The target is a bacterial sugar metabolism transcriptional regulator.

Target sequence: MILSDLRDYLKAKKTVTLNELVIHFEMDGDALRGMLVKWIKKGKVRQLAVGSDCGTTCTKCDPTLTEFYEWKEEQVKDIKTNA

Starting antibody Fv, numbered sequentially along each chain (H: marks heavy, L: light, and target residues have no prefix): VH: QVQLPESGPRLVKPSETLSLTCSVSGESVSHDRDLWTWIRQHPGKGLEWIGNIDHRGKTNYSPSLKTRLTISIDTSKNQFYLRLNSATAADTAVYYCARQHIVYLTPSSPIGIGMVWGQGTTVTVSS VL: DIVMTQSPLSLPVTPGEPASISCRSSQSVRNSNGINLLDWYLQKPGQSPQLLIYLARIRDSGVPDRFSGSGSGTYFTLKISRVEAEDVGVYYCMQSLQYPPTFGQGTKVEIK

Structure prediction before any mutation:
Amino acid sequence: MILSDLRDYLKAKKTVTLNELVIHFEMDGDALRGMLVKWIKKGKVRQLAVGSDCGTTCTKCDPTLTEFYEWKEEQVKDIKTNA
Amino acid sequence: QVQLPESGPRLVKPSETLSLTCSVSGESVSHDRDLWTWIRQHPGKGLEWIGNIDHRGKTNYSPSLKTRLTISIDTSKNQFYLRLNSATAADTAVYYCARQHIVYLTPSSPIGIGMVWGQGTTVTVSS
Amino acid sequence: DIVMTQSPLSLPVTPGEPASISCRSSQSVRNSNGINLLDWYLQKPGQSPQLLIYLARIRDSGVPDRFSGSGSGTYFTLKISRVEAEDVGVYYCMQSLQYPPTFGQGTKVEIK
Repeated sequence: MILSDLRDYLKAKKTVTLNELVIHFEMDGDALRGMLVKWIKKGKVRQLAVGSDCGTTCTKCDPTLTEFYEWKEEQVKDIKTNA
Repeated sequence: QVQLPESGPRLVKPSETLSLTCSVSGESVSHDRDLWTWIRQHPGKGLEWIGNIDHRGKTNYSPSLKTRLTISIDTSKNQFYLRLNSATAADTAVYYCARQHIVYLTPSSPIGIGMVWGQGTTVTVSS
Repeated sequence: DIVMTQSPLSLPVTPGEPASISCRSSQSVRNSNGINLLDWYLQKPGQSPQLLIYLARIRDSGVPDRFSGSGSGTYFTLKISRVEAEDVGVYYCMQSLQYPPTFGQGTKVEIK
């Protein structure tokens, strides 16, 4: 199933761009974003707010290259981290 | 939860080879999205990147150390290694191994994203 | 090599107050996609360095939100909104745009 294939790919690769997912799954970026929301809501995936400063032209900045998704491994330290 | 303990002789005589082992646990060194890295910290000074190695054995070396430096990997032991020939007192430092994740922006365009460090081992080069 | 210069080198702070550390690079650490390849590490006394911030502004998992990173190109800032006693140690920036990756000289943060 495509949703579980997406999960398993992210688990194996750790952190990927949306562009990598578009190429690998041969799917539209908006469709992939919709599926990624499900894994983000389950706490399995984190979207990284990686900015891009492409000041003079938007056509040279592909946003799928700066949308990063990180697999969240089971965190043993998240309960009492540095706080 | 990767752990990267460093080990090896803590005292090295001048002109001899400094040799260290990083024993990786919690993750395989054969993972294709990691760079297995050596970094050192000189007494009372900052940090210096030494080099790295990927799962295929491809290395990148600090230009200042390159002529004396060998980094290697053994996937069957889940270890990677540092050898630094012709040691001098300037090589006295705390040596760290580290794991850096990589992200491919394009299939040929990786970038490194953060490092997890081992505990460090002190090596003294002295007669 | 890209030279990383931190300021200040020593930063005495009072708990509860904000702190700010800057890092300047001799050339841009921003890649062709507009991504800044700049990390921040904290080395607490007697410990190895630990990742705080990567890609200039992304907090590592488990890092408290009082830490924030900003900046682009050649000038970057790490801010601590309210310093706590466990924040003492030496802070390093590191660029990974070009081999060899290079570190700033460190900023020692201590109470008082």

Every structure and binding outcome described here is computed, not measured.

## Mutant 1

H:H101L + H:I111Y + L:R30N + L:I58Y is expected to be a much weaker binder than the starting design. Originally, H:His101 and H:Ile111 in CDR-H3 rest against Lys14 and Phe68, respectively. L:Arg30 in CDR-L1 forms a salt bridge with Asp53, and L:Ile58 in CDR-L2 covers Leu48, Ala49 and Val50. The mutant cannot be placed reliably on the target, so contacts cannot identify the damaging substitution.

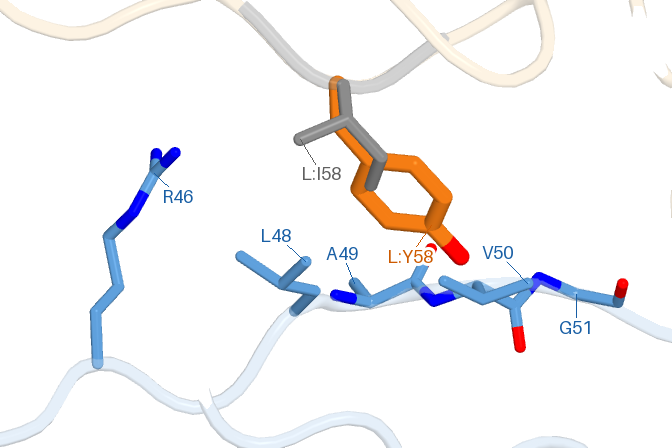
L:I58Y overlaid on the earlier pose near Leu48, Ala49 and Val50, with the old side chain gray, the new one orange and target residues blue. The close-ups each come from a single predicted structure, whose polar contacts are dashed; the text counts only contacts that most of the models share.

## Mutant 2

H:I102L + H:Y104L + L:R30L + L:S61R is expected to make little difference. Both CDR-H3 positions only graze the target, before and after, as does L:61 in CDR-L2. L:Leu30 gives up the salt bridge and hydrogen bond to Asp53, while L:Asn36 gains a hydrogen bond there, suggesting that the bridge is replaceable.

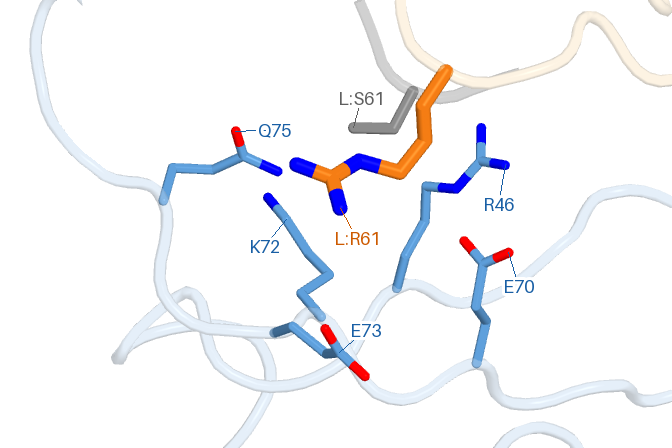
L:S61R near Arg46, Glu70, Lys72 and Glu73.

## Mutant 3

L:G34D, in CDR-L1, is expected neither to help nor to hurt. The glycine's backbone hydrogen bond to Asp53 disappears, and the aspartate merely brushes Cys58 and Cys61. Three other light-chain hydrogen bonds also go, apparently at little cost.

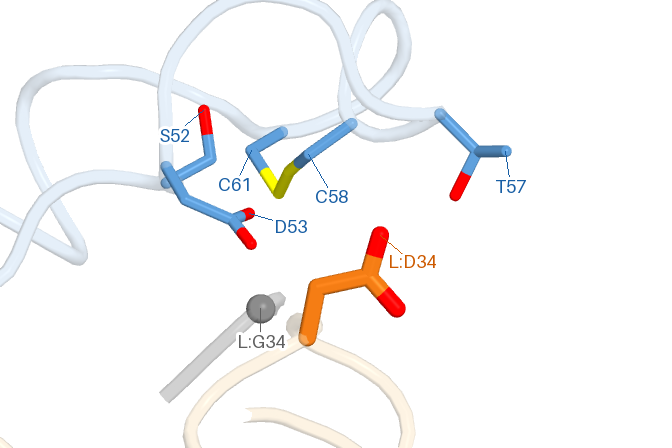
L:G34D near Asp53, Cys58 and Cys61.

## Mutant 4

H:R33K + H:V103L + H:L105P + L:R30T is expected to hurt greatly. In the running best, H:Arg33 in CDR-H1 pairs with Glu20, while H:Val103 and H:Leu105 in CDR-H3 lie against Phe68. No trustworthy complex emerges for the mutant. Proline might distort CDR-H3 by restricting its backbone, but its effect is not isolated.

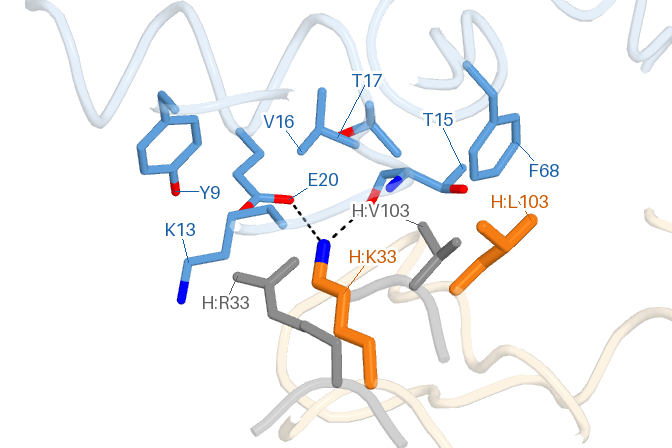
H:R33K + H:V103L near Lys13, Thr15, Glu20 and Phe68.

## Mutant 5

With H:V103I + L:Y54L, the antibody is expected to be a weaker binder, so the start remains the running best. H:Ile103 keeps valine's contacts with Thr15 and Phe68. The framework residue L:Tyr54 hydrogen-bonds to Arg46 and Glu70 and touches Leu48, whereas leucine, shorter and lacking a hydroxyl, makes no lasting contact. That loss is the likelier cause.

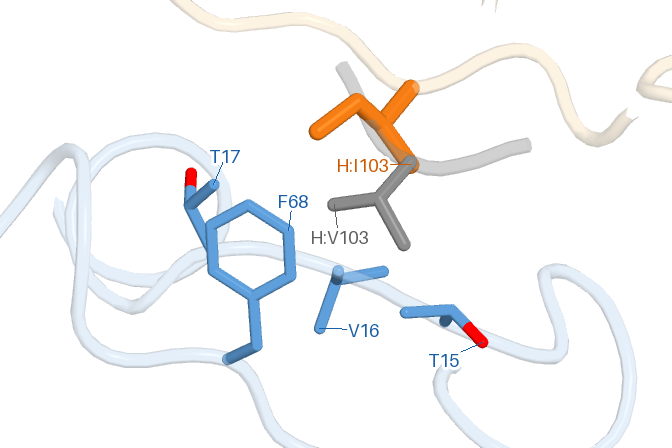
H:V103I beside Thr15 and Phe68.

## Mutant 6

L:S61W is expected to help, and this mutant becomes the running best. Serine scarcely reaches the target, but tryptophan lies against Arg46 and Lys72 and hydrogen-bonds to Glu70. Its broad ring probably suits those long side chains, while its NH can serve a carboxylate. Elsewhere, L:Asp60 gains a salt bridge to Lys77, L:Gln50 touches that lysine, and L:Lys44 meets Ile79.

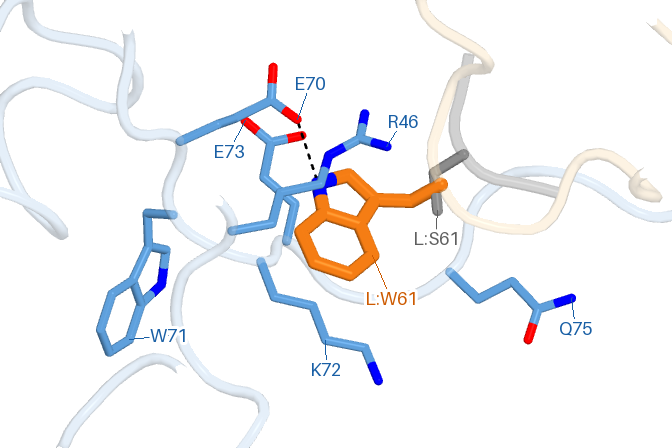
L:S61W among Arg46, Glu70 and Lys72.

## Mutant 7

Adding H:D34Y + L:D60Q is expected to give a stronger binder, and both substitutions are carried forward. In CDR-H1, H:Asp34 has no stable contact, whereas tyrosine reaches Lys14, plausibly laying its ring along the lysine's hydrocarbon stem. In CDR-L2, L:Gln60 surrenders the Lys77 salt bridge, and the L:Gln50 and L:Lys44 contacts vanish too, so these recent gains seem dispensable.

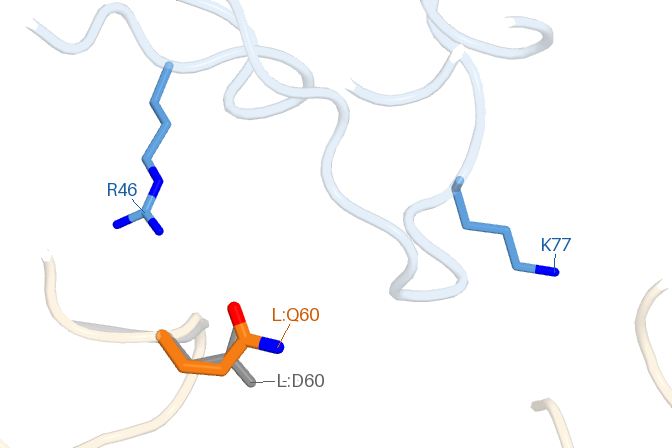
L:D60Q near Arg46 and Lys77.

## Mutant 8

H:Y34D + H:H101Q is expected to hurt. Restoring aspartate removes the packing against Lys14, while H:101 exchanges faint contacts around Lys14 for a faint one with Glu73. This supports a role for H:Tyr34, although losing the histidine may also matter.

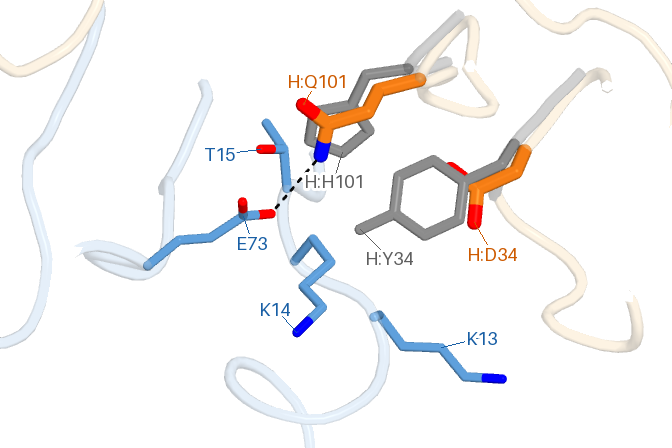
H:Y34D + H:H101Q near Lys13, Lys14, Thr15 and Glu73.

## Mutant 9

L:R30V is expected to leave binding about the same and is not kept. Arginine here hydrogen-bonds to Ser52 and the Asp53 backbone, while valine has no persistent partner. These bonds evidently add little, perhaps because water satisfies this target loop equally well.

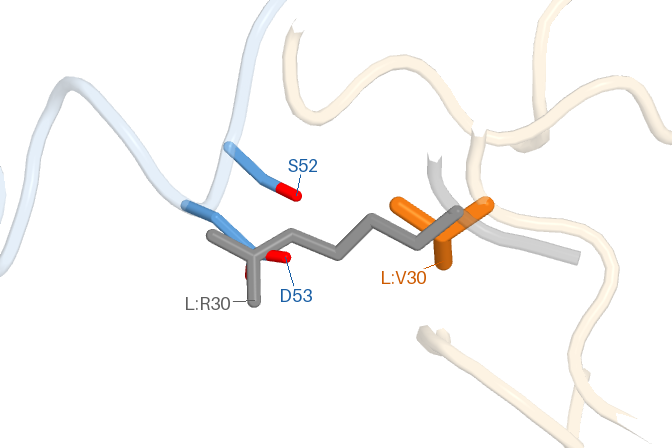
L:R30V near Ser52 and Asp53.

## Mutant 10

H:V29T + H:P110T + H:G114K + L:R30V is expected to be a stronger binder and becomes the running best. Where H:Gly114 in CDR-H3 offers no contact, lysine forms salt bridges with Glu70 and Glu73. The other three new residues have no steady target contact, so charge complementarity is the simplest explanation.

The threonines could still influence loop shape. H:His101 gains hydrogen bonds to the backbones of Lys13 and Thr15, and the H:Leu105 backbone gains one to Asn19.

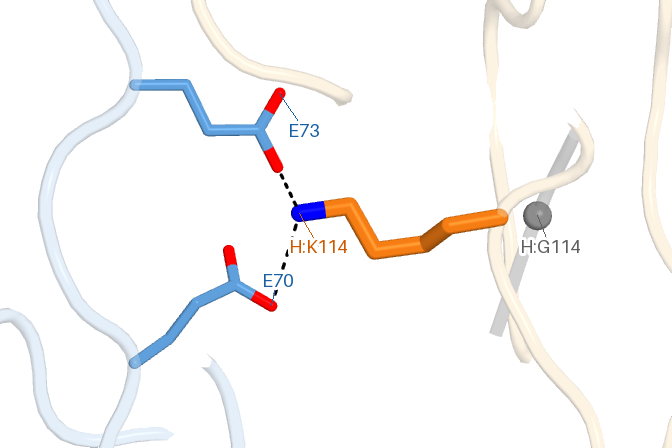
H:G114K beside Glu70 and Glu73.

## Mutant 11

H:K114A + L:W61S is expected to hurt severely. In the running best, both original side chains meet Glu70 and Glu73, and the tryptophan also spans Arg46, Trp71 and Lys72. The mutant yields no dependable binding geometry. Alanine and serine are probably too small to hold this patch, though their separate costs are unknown.

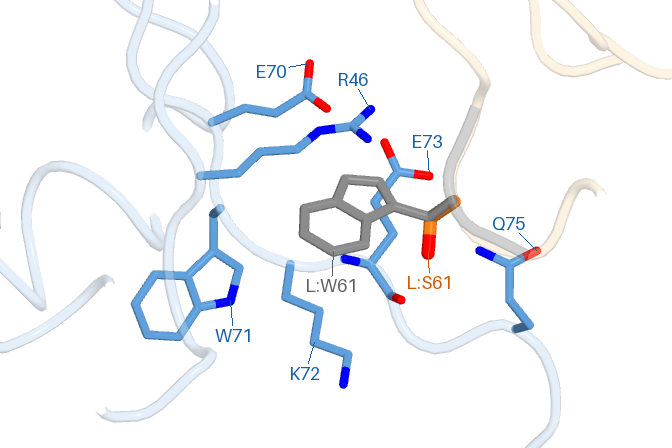
L:W61S overlaid on the earlier pose near Arg46, Glu70, Trp71 and Lys72.

## Mutant 12

After H:R33L + L:I58Y, the design is expected to be a weaker binder. Leucine still touches Lys13 and removes a positive charge beside it, but cannot keep the Glu20 salt bridge. L:Tyr58 retains Leu48 and adds Val50 and a hydrogen bond to the Ala49 backbone. Meanwhile, H:Thr106 loses Leu65 and H:Pro107 loses Ile23. The losses appear to outweigh the gains.

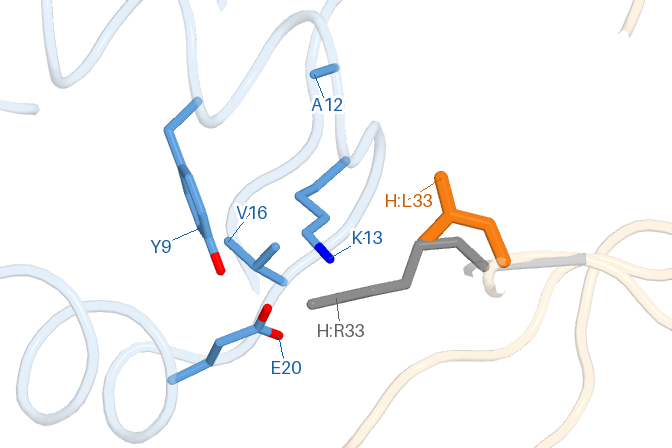
H:R33L near Lys13 and Glu20.

## Mutant 13

H:Y34Q + H:P107M + L:N33W + L:W61Y is expected to hurt. H:Gln34 loses a slight contact with Lys14, and H:Met107 leaves Ile23, although L:Trp33 in CDR-L1 settles against Leu65. L:Tyr61 holds Arg46 and Lys72 and reaches Gln75, but lacks tryptophan's contacts with Glu70, Trp71 and Glu73. Three CDR-H3 hydrogen bonds also disappear, possibly because proline helps shape that loop. No single substitution can be blamed.

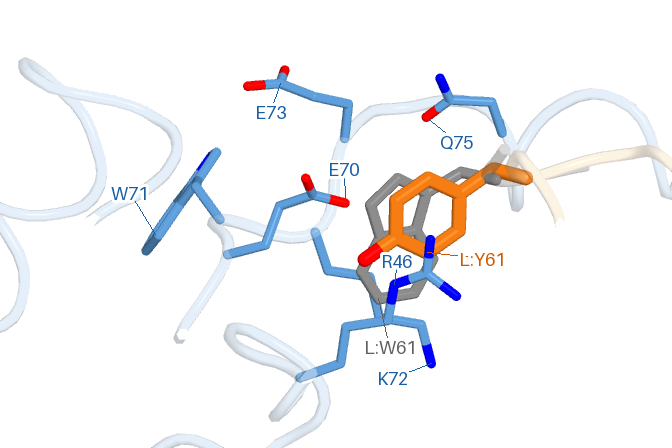
L:W61Y among Arg46, Glu70, Lys72 and Gln75.

## Mutant 14

L:I58T alone is expected to make a weaker binder. Threonine still touches Leu48 and adds a hydrogen bond to the Ala49 backbone. Further hydrogen bonds appear elsewhere, while H:Thr106 loses Leu65. The contacts do not clearly explain the result, but a smaller, polar side chain may cover the nonpolar Leu48 less well.

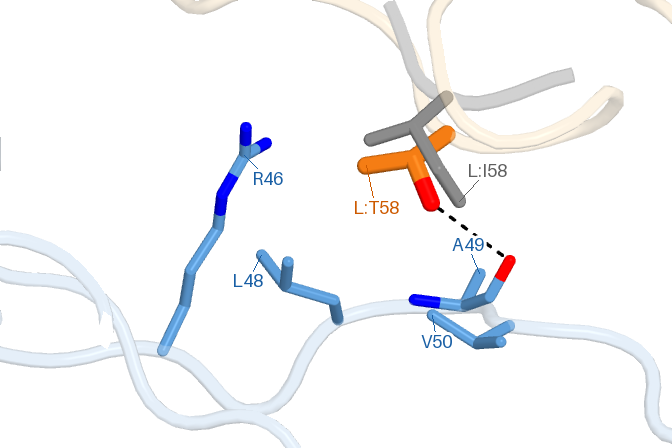
L:I58T beside Leu48, Ala49 and Val50.

## Mutant 15

H:K114E + L:N33T is expected to hurt, leaving the running best unchanged. Glutamate removes both salt bridges at H:114 and puts a negative charge beside Glu70. L:Thr33 replaces asparagine's glancing contacts with packing against Leu65 and a backbone hydrogen bond to Ser52. The charge reversal probably dominates.

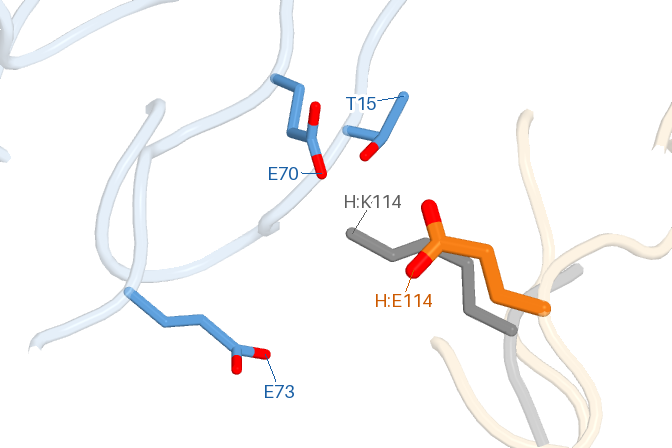
H:K114E near Glu70 and Glu73.

## The final design

Mutant 10 is the overall best and is expected to be a much stronger binder than the start, with a confidently predicted interface. It carries H:V29T + H:D34Y + H:P110T + H:G114K + L:R30V + L:D60Q + L:S61W.

Final sequence: VH: QVQLPESGPRLVKPSETLSLTCSVSGESTSHDRYLWTWIRQHPGKGLEWIGNIDHRGKTNYSPSLKTRLTISIDTSKNQFYLRLNSATAADTAVYYCARQHIVYLTPSSTIGIKMVWGQGTTVTVSS VL: DIVMTQSPLSLPVTPGEPASISCRSSQSVVNSNGINLLDWYLQKPGQSPQLLIYLARIRQWGVPDRFSGSGSGTYFTLKISRVEAEDVGVYYCMQSLQYPPTFGQGTKVEIK

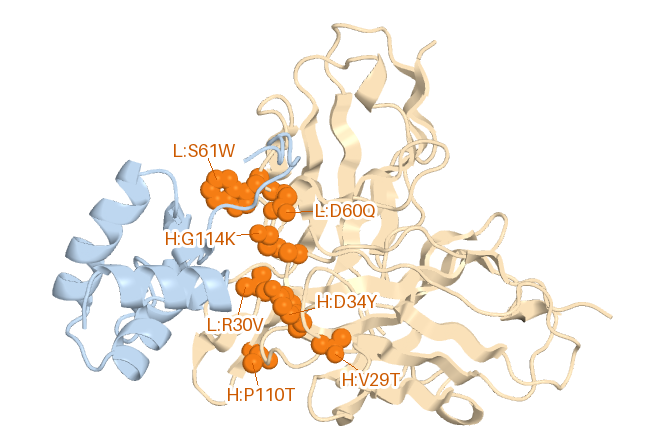
The final complex, with the target pale blue, the binder pale orange and side chains that differ from the start as orange spheres.

## What the target wants

The predictions favor a binder that surrounds the charged patch of Arg46, Glu70, Lys72 and Glu73. This means tryptophan at L:61, a positive side chain at H:114 and a hydrogen-bonding tyrosine at L:54. Only the tryptophan's benefit is shown by a single substitution.

They also favor nonpolar cover: isoleucine at L:58 against Leu48, with H:Val103, H:Leu105, H:Ile111 and L:Ile35 around Phe68. Evidence from combined substitutions supports keeping H:Arg33 for Glu20, H:Tyr34 and H:His101 near Lys14, and H:Pro107 against Ile23.

Changes to avoid include a negative charge facing Glu70, smaller side chains at that patch, and threonine at L:58. The CDR-L1 bonds to Ser52 and Asp53 seem to matter little, and extra hydrogen bonds alone do not ensure stronger predicted binding.